Engineer: An arginine on a strand of TxnU1, from Streptomyces, meets both a tyrosine and an aspartate of our starting antibody Fv.

The target sequence is: MPPAAAKESPPRGLPSPVGTWTARVRRPGGDSAGSFCFTAYGHALLTVGGVGAGRWSSLGPGDFLFRITEPLLDDRGACVGWVDIEQLASQRGGSFTSRGTSRVYDADGRLTRAVPVEIHATRVGS

The starting Fv is: VH: QVQLQESGPGLVKPSQTLSLTCSFSGFSISSRIQFVGWIRQPSGKGLEWLAHIKYDDDKYYNPSLKSRLTISKDTSKNQVSLKITSVTAADTAVYFCAHQNLVSPDKNYWGQGTLVTVSS VL: DIQMTQSTSSLSASVGDRVTITCRASQSIDKSLNWYQQKPGKAVKLLIYYASNLVSGVPSRFSGSGSGTDYTLTISSLQQEDFATYFCQQDFSLPYTFGQGTKLEIK

Computed backbone of the complex, before any changes:
């Protein structure tokens, strides 16, 4: 850990999004709870409010992009479609906000719905 | 094949609670891509969405009636119920149960509706 | 709440006619627009979802188009069984709301 440069010091949280986050997910159709995990290896994981996986990457200090594919399953467990989640996020301390679009596809790849989504997230203790 | 059937009291007195049940087949409310809701239509009037319930028991209500509405499900019986408290003549309508699918073109199958008349 | 407006409440047409029914939202709904058919004594049927996606089993003479606030349902060659009331509905935001309906009648 380099000594105490403000952007590399963790007084209010990590300089990267790595870790676990609880979130309020805001959609035109209503708000819901969510949970996300970002790994040091570039994984982005949705763990509450759906189950999905994808990637995140840095866009500069405090800014990052994440993309998550959430498979949609019927009650037999068969994949009947998916949601592509794309979010541009800004982290400050122990919180981030992000905006983007979630796109719903059926199993044949037809776009059936697109929803603007805003996320407000708070880091969970390590 | 998806089928939904409403049952209700037919006649309810003002100030009482209206209870409706939707029995369905051909899908499970336990699937995260399926949910069931209620819509009503007063005679000669437009359609009004009332509520829907999701697999994880999240419930959504029309704000104009929210204080009077309760939606619930019984997954083992494939049933969804709606209660409306303190009814008035304005609650006289045909009540429809409707299925929604998040993904598939089969979304929004409706029951035939059940007429509920408030008062005498 | 998003207001849905069908400016025509009743439309007269003959078998074989091309019919267009319009629907306007009070704000952009990003194609989150469904079309339903209602006949007396019958279950309400979904015809079109996400503005232009035809439900399986619905005849190809039905089509939907539009974006933003303005949407249309088109029947390319009207058939006897198509005389009904047609509703648009937005599912962009809660509460979901419906247009007042357009009754399609025999001329």
């Amino acid at each position: 850990m380099p000594p105490a440069a403000a952007k590399e010091s963790p007084p209010r949280g990590l300089p990267s999004p790595v870790g676990t986050w609880t979130a309020r997910v805001r959609r035109p159709g209503g708000d819901s709870a969510g949970s996300f995990c970002f790994t040091a290896y570039g994984h982005a994981l949705l763990t509450v409010g759906g189950v999905g996986a994808g990637r995140w990457s840095s866009l500069g200090p405090g800014d990052f992009l994440f993309r998550i594919t959430e498979p949609l399953l019927d009650d037999r467990g068969a994949c009947v479609g998916w949601v592509d989640i794309e979010q541009l996020a800004s982290q400050r301390g122990g919180s981030f906000t992000s905006r983007g679009t979630s796109r719903v596809y059926d199993a044949d790849g037809r776009l059936t719905r697109a929803v603007p989504v805003e996320i407000h997230a708070t880091r969970v203790g390590s | 094949q998806v089928q939904l059937q409403e049952s209700g009291p037919g006649l309810v007195k003002p100030s009482q609670t209206l209870s409706l049940t939707c029995s369905f087949s051909g899908f499970s409310i336990s699937s995260r891509i399926q949910f069931v809701g209620w819509i009503r239509q007063p005679s000669g009037k437009g359609l009004e969405w009332l509520a829907h319930i999701k697999y994880d028991d999240d419930k959504y209500y029309n704000p104009s009636l929210k204080s009077r509405l309760t939606i619930s499900k019984d997954t083992s019986k494939n049933q969804v119920s709606l209660k409306i408290t303190s009814v008035t003549a304005a609650d006289t309508a045909v009540y429809f149960c409707a299925h929604q699918n998040l993904v598939s073109p089969d979304k929004n199958y409706w029951g035939q509706g059940t007429l509920v008349t408030v008062s005498s | 709440d998003i207001q849905m407006t069908q400016s025509t409440s009743s439309l007269s047409a003959s078998v074989g006619d091309r019919v267009t029914i319009t629907c306007r939202a009070s704000q952009s709904i990003d194609k989150s627009l469904n079309w339903y058919q209602q006949k007396p004594g019958k279950a309400v049927k979904l015809l079109i979802y996400y503005a232009s996606n035809l439900v399986s089993g619905v005849p190809s003479r039905f089509s939907g188009s539009g974006s933003g606030t303005d949407y249309t349902l088109t029947i390319s060659s009207l058939q006897q069984e198509d005389f009904a009331t047609y509703f648009c509905q937005q599912d962009f935001s809660l509460p979901y709301t419906f247009g007042q309906g357009t009754k399609l009648e025999i001329k």

Analyst: That is R113. Every structure and outcome here is predicted, and none is measured. HC and LC mark the antibody's heavy and light chains, residues without a prefix are the target's, and numbering runs sequentially along each chain.

Engineer: What does HC R32V, in CDR-H1, do?

Analyst: It comes out behind in the prediction. The arginine forms a salt bridge with E70, whereas the valine variant cannot be placed reliably. Losing the charge pair is the likely cost, and the start remains the current lead.

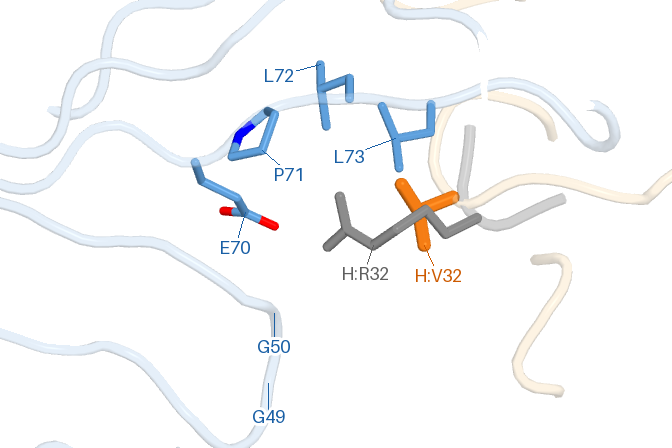
HC R32V near E70 and L72, with the old side chain gray, the new one orange and target residues blue. Throughout, dashed lines are the polar contacts of just the one model drawn; the text counts only contacts that most of the models share.

Engineer: How about HC I33F with LC D30I, in CDR-H1 and CDR-L1?

Analyst: That pair comes out ahead and becomes the current lead. HC I33 lies against L72 and D74; phenylalanine meets L72, L73 and V80, a greasy patch that plausibly suits a ring. LC position 30 makes no steady contact before or after, though neither mutation is tested alone.

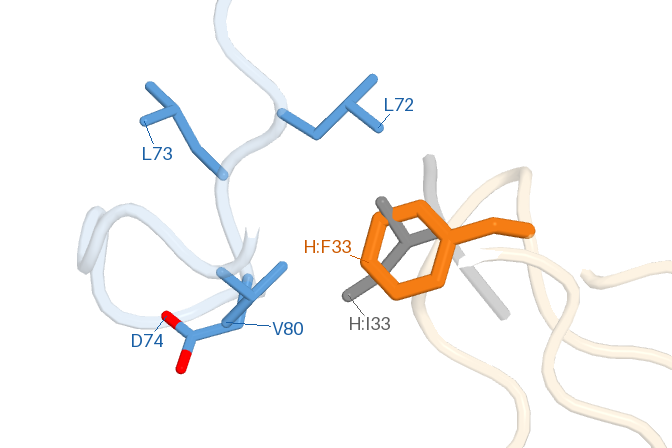
HC I33F with L72, L73, D74 and V80.

Engineer: And HC V103Y with LC D91N, in the two CDR3 loops?

Analyst: They fall far behind and are dropped. The valine nestles against L72, V104 and D106, its backbone hydrogen-bonding to T112, while the aspartate holds R113 through a salt bridge and a backbone hydrogen bond. The variant has no dependable pose. Crowding by tyrosine, the lost charge, or both could be responsible.

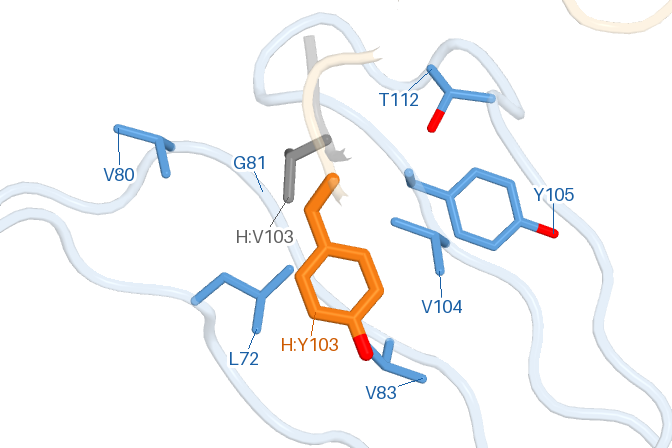
HC V103Y laid onto the earlier design's pose, near L72, V104 and T112.

Engineer: What happens with LC N53I, in CDR-L2?

Analyst: The prediction puts it far behind, so asparagine stays. It rests against R110 and hydrogen-bonds to the backbone of L111. An isoleucine side chain cannot make that bond, which may be why the placement becomes uncertain.

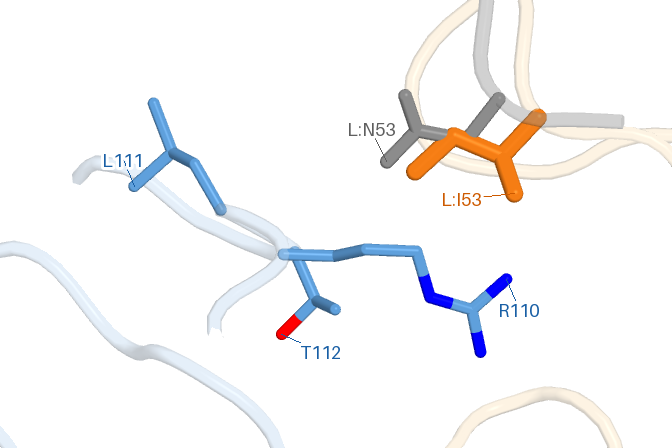
LC N53I beside R110, L111 and T112.

Engineer: Take LC Y49E, in the framework, with LC Y50V, in CDR-L2.

Analyst: This step lands far behind. LC Y49 hydrogen-bonds to R110 and touches T112, while LC Y50 covers L111 through A114. With both replaced, no clear binding arrangement emerges, suggesting that this strand needs broad side chains against it.

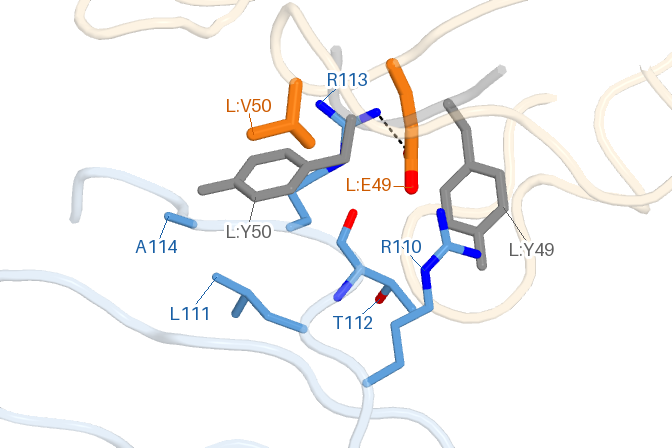
LC Y49E and LC Y50V along R110 through A114.

Engineer: What about LC Y49Q with LC Y50I?

Analyst: Also far behind, so both tyrosines stay. Their strand contacts again give way to an unresolved pose. Glutamine is neutral, so glutamate's charge cannot explain both results; losing one or both rings is the likelier common cause.

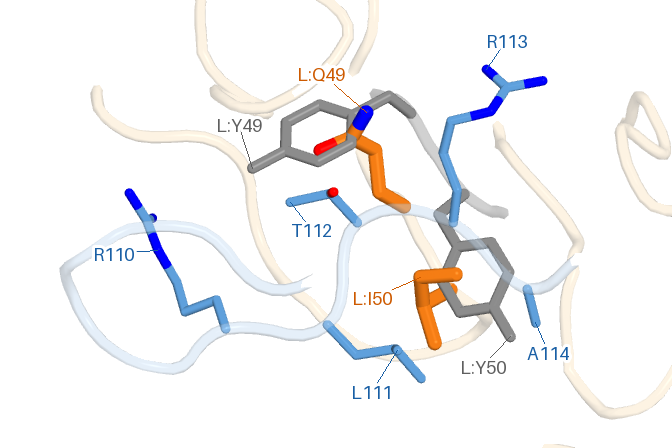
LC Y49Q and LC Y50I along R110 through A114.

Engineer: And HC S31H with HC Y60S, in CDR-H1 and CDR-H2?

Analyst: Together they come out ahead, and both join the current lead. Neither old residue has a steady contact at this stage. Histidine now reaches V80, which HC F33 gives up, and HC S30 gains a backbone-to-backbone hydrogen bond with D75. HC S60 holds no steady contact, so the altered CDR-H1 fit is a plausible but unproven cause.

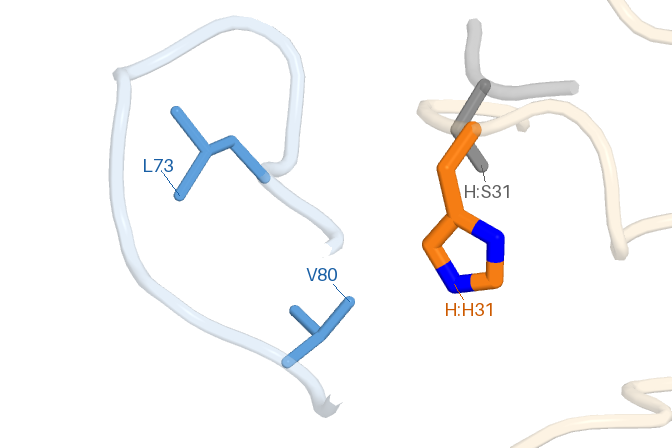
HC S31H with L73 and V80.

Engineer: How do HC S104Y, in CDR-H3, and LC S32Q, in CDR-L1, fare?

Analyst: They come out far behind and are discarded. Both serines only graze the target. Tyrosine contacts V80 and D106 and hydrogen-bonds to the V80 and A107 backbones; glutamine meets R113 and bonds to the A114 backbone. HC F33 gains V104, while HC V103 loses L72. These mostly richer contacts don't explain the result.

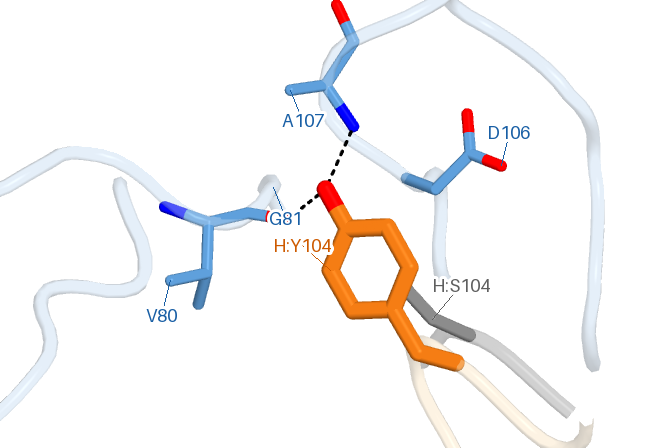
HC S104Y near V80, D106 and A107.

Engineer: What does HC R32P give?

Analyst: A design that trails the current lead in the prediction. Proline makes no lasting contact, the E70 salt bridge disappears, and HC H31 loses V80. As with valine, the missing charge probably matters.

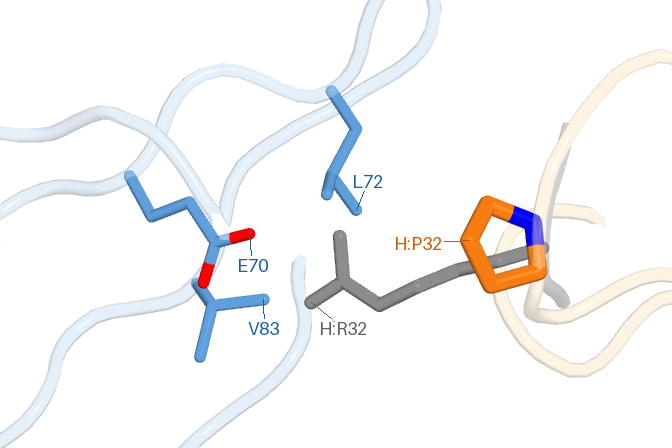
HC R32P near E70, L72 and V83.

Engineer: And HC R32K?

Analyst: It comes out about level, so arginine is kept. Lysine preserves the E70 salt bridge and adds a hydrogen bond to the G49 backbone. Set beside valine and proline, this suggests that positive charge counts more than arginine's particular shape.

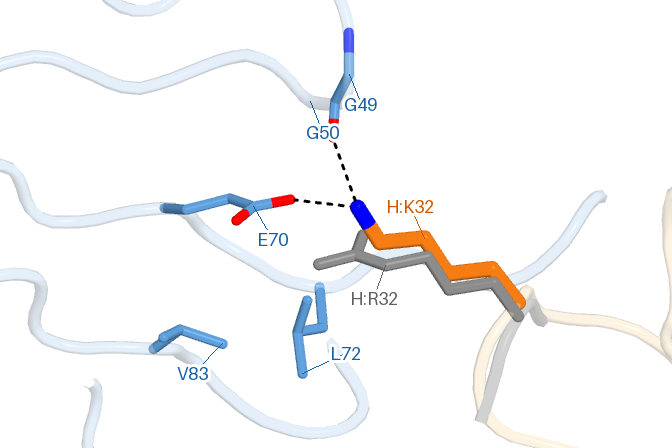
HC R32K with G49 and E70.

Engineer: What about LC I30W, in CDR-L1?

Analyst: Tryptophan comes out ahead in the prediction and enters the current lead. Isoleucine by now touches P116, but the larger ring spans T101, A114, V115 and P116. LC F92 also gains V115 and a backbone hydrogen bond to R113. This mutation stands alone, so it earns the credit, probably by covering a largely nonpolar surface.

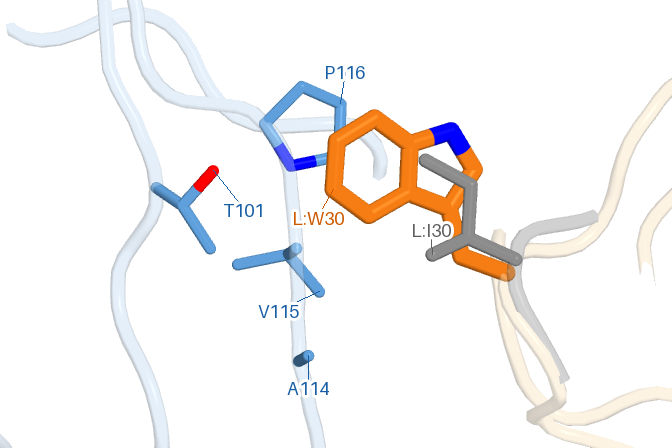
LC I30W with T101, A114, V115 and P116.

Engineer: Consider HC H31R with HC P105Y, in CDR-H1 and CDR-H3.

Analyst: That step finishes far behind and isn't kept. Histidine sits against D74 and V80, while arginine merely brushes D74 and D75. Tyrosine trades proline's T112 contact for a hydrogen bond to R113. The antibody shifts, separating HC S30 from D75, HC L102 from R113 and HC V103 from V104. Either mutation could drive that disruption.

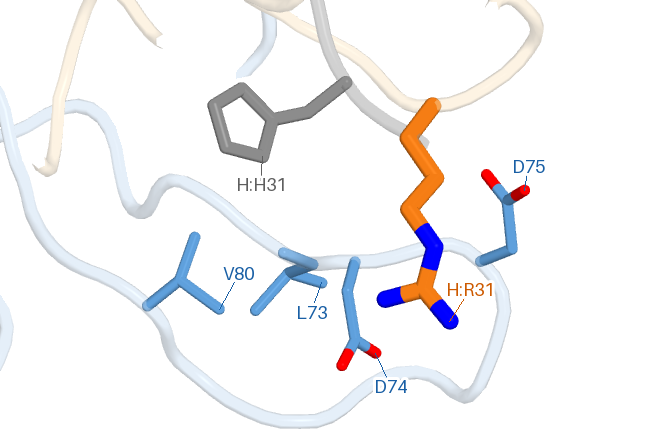
HC H31R near D74, D75 and V80.

Engineer: And HC S30K with LC S32E, in the two CDR1 loops?

Analyst: The prediction leaves them far behind, and both serines remain. HC S30 bonds to D75 through its backbone, and LC S32 skims R113 and A114. The new charges look complementary to those neighbors, yet no trustworthy pose results. Since glutamine at LC 32 also belongs to a losing pair, room there may be limited.

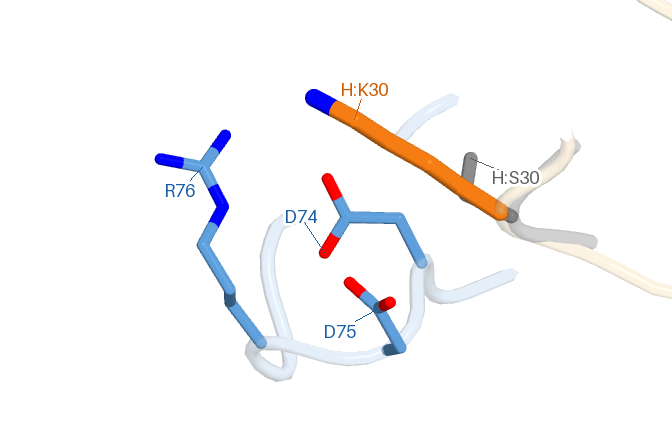
HC S30K beside D74, D75 and R76.

Engineer: How about HC S30H with LC F92Q, the latter in CDR-L3?

Analyst: Far behind the current lead, which stands. Histidine keeps the D75 backbone bond, adds another hydrogen bond there and touches D74, while the LC L54 backbone gains a bond to R110. But glutamine only skims P28, V115 and P116, where phenylalanine sits snugly, and the backbone bond to R113 goes. LC W30 loses T101 and A114, and HC L102 loses R113. The lost packing may outweigh the polar gains.

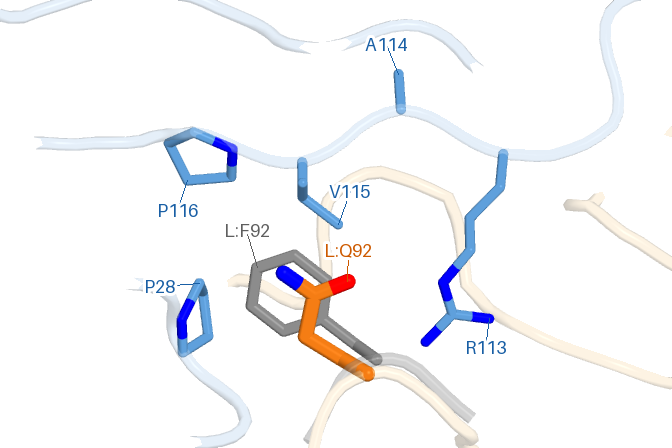
LC F92Q with P28, R113, V115 and P116.

Engineer: What does LC W30L do?

Analyst: It comes out behind. Of tryptophan's partners, leucine retains only P116. LC Y50 picks up A114, but LC F92 loses V115 and its bond to R113. Leucine thus resembles isoleucine, suggesting that this position needs breadth as well as hydrophobicity.

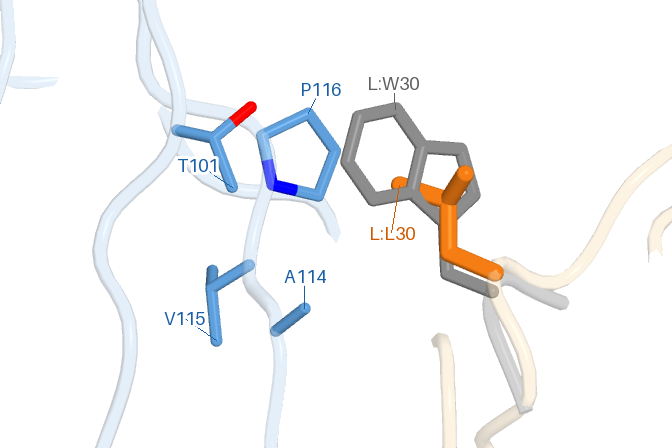
LC W30L near T101, A114, V115 and P116.

Engineer: And HC L102F, in CDR-H3, with LC W30S?

Analyst: The pair comes out far behind in the prediction, so neither is kept. Phenylalanine retains leucine's R113 contact and adds a backbone hydrogen bond to T112. Serine abandons tryptophan's patch apart from a faint touch on A114, and LC Y50 and LC F92 change as in the previous step. Losing tryptophan probably contributes, though HC L102F's share is unknown.

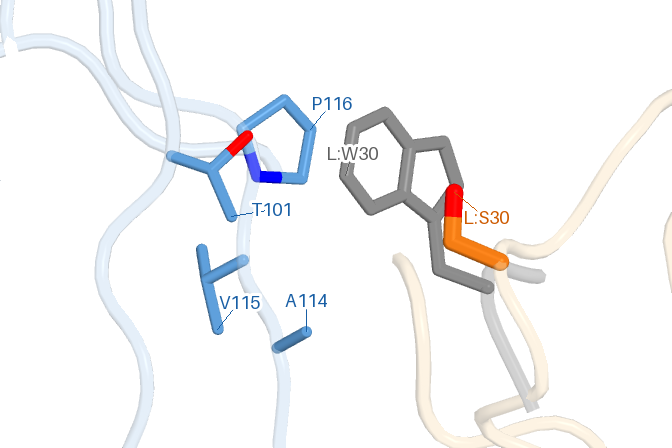
LC W30S near T101, A114, V115 and P116.

Engineer: Which design is best overall?

Analyst: The one carrying HC S31H, HC I33F, HC Y60S and LC D30W, reached by way of isoleucine. It comes out far ahead of the start, with a confidently predicted interface.

Its sequence is: VH: QVQLQESGPGLVKPSQTLSLTCSFSGFSISHRFQFVGWIRQPSGKGLEWLAHIKYDDDKSYNPSLKSRLTISKDTSKNQVSLKITSVTAADTAVYFCAHQNLVSPDKNYWGQGTLVTVSS VL: DIQMTQSTSSLSASVGDRVTITCRASQSIWKSLNWYQQKPGKAVKLLIYYASNLVSGVPSRFSGSGSGTDYTLTISSLQQEDFATYFCQQDFSLPYTFGQGTKLEIK

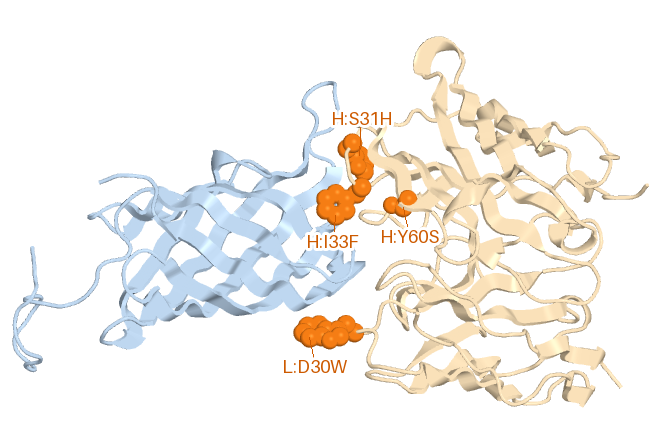
The final complex, with the target pale blue, the binder pale orange and side chains that differ from the start as orange spheres.

Engineer: So what does this target want from a binder?

Analyst: The predictions favor aromatic cover from R110 to P116: tryptophan at LC 30 and, judging from paired mutations, tyrosines at LC 49 and 50 and phenylalanine at LC 92. They favor polar partners too: arginine or lysine at HC 32 for E70, asparagine at LC 53 for the L111 backbone, and probably aspartate at LC 91 for R113.

Around L72, D75 and V80, they prefer the combination of HC F33, HC H31 and a backbone bond from HC S30, with compact HC V103 and HC P105 against the neighboring strands. They disfavor removing the charge pairs or shrinking the rings, and every pair that enlarges HC 30, HC 102 through 105 or LC 32 falls far behind, even when it adds hydrogen bonds.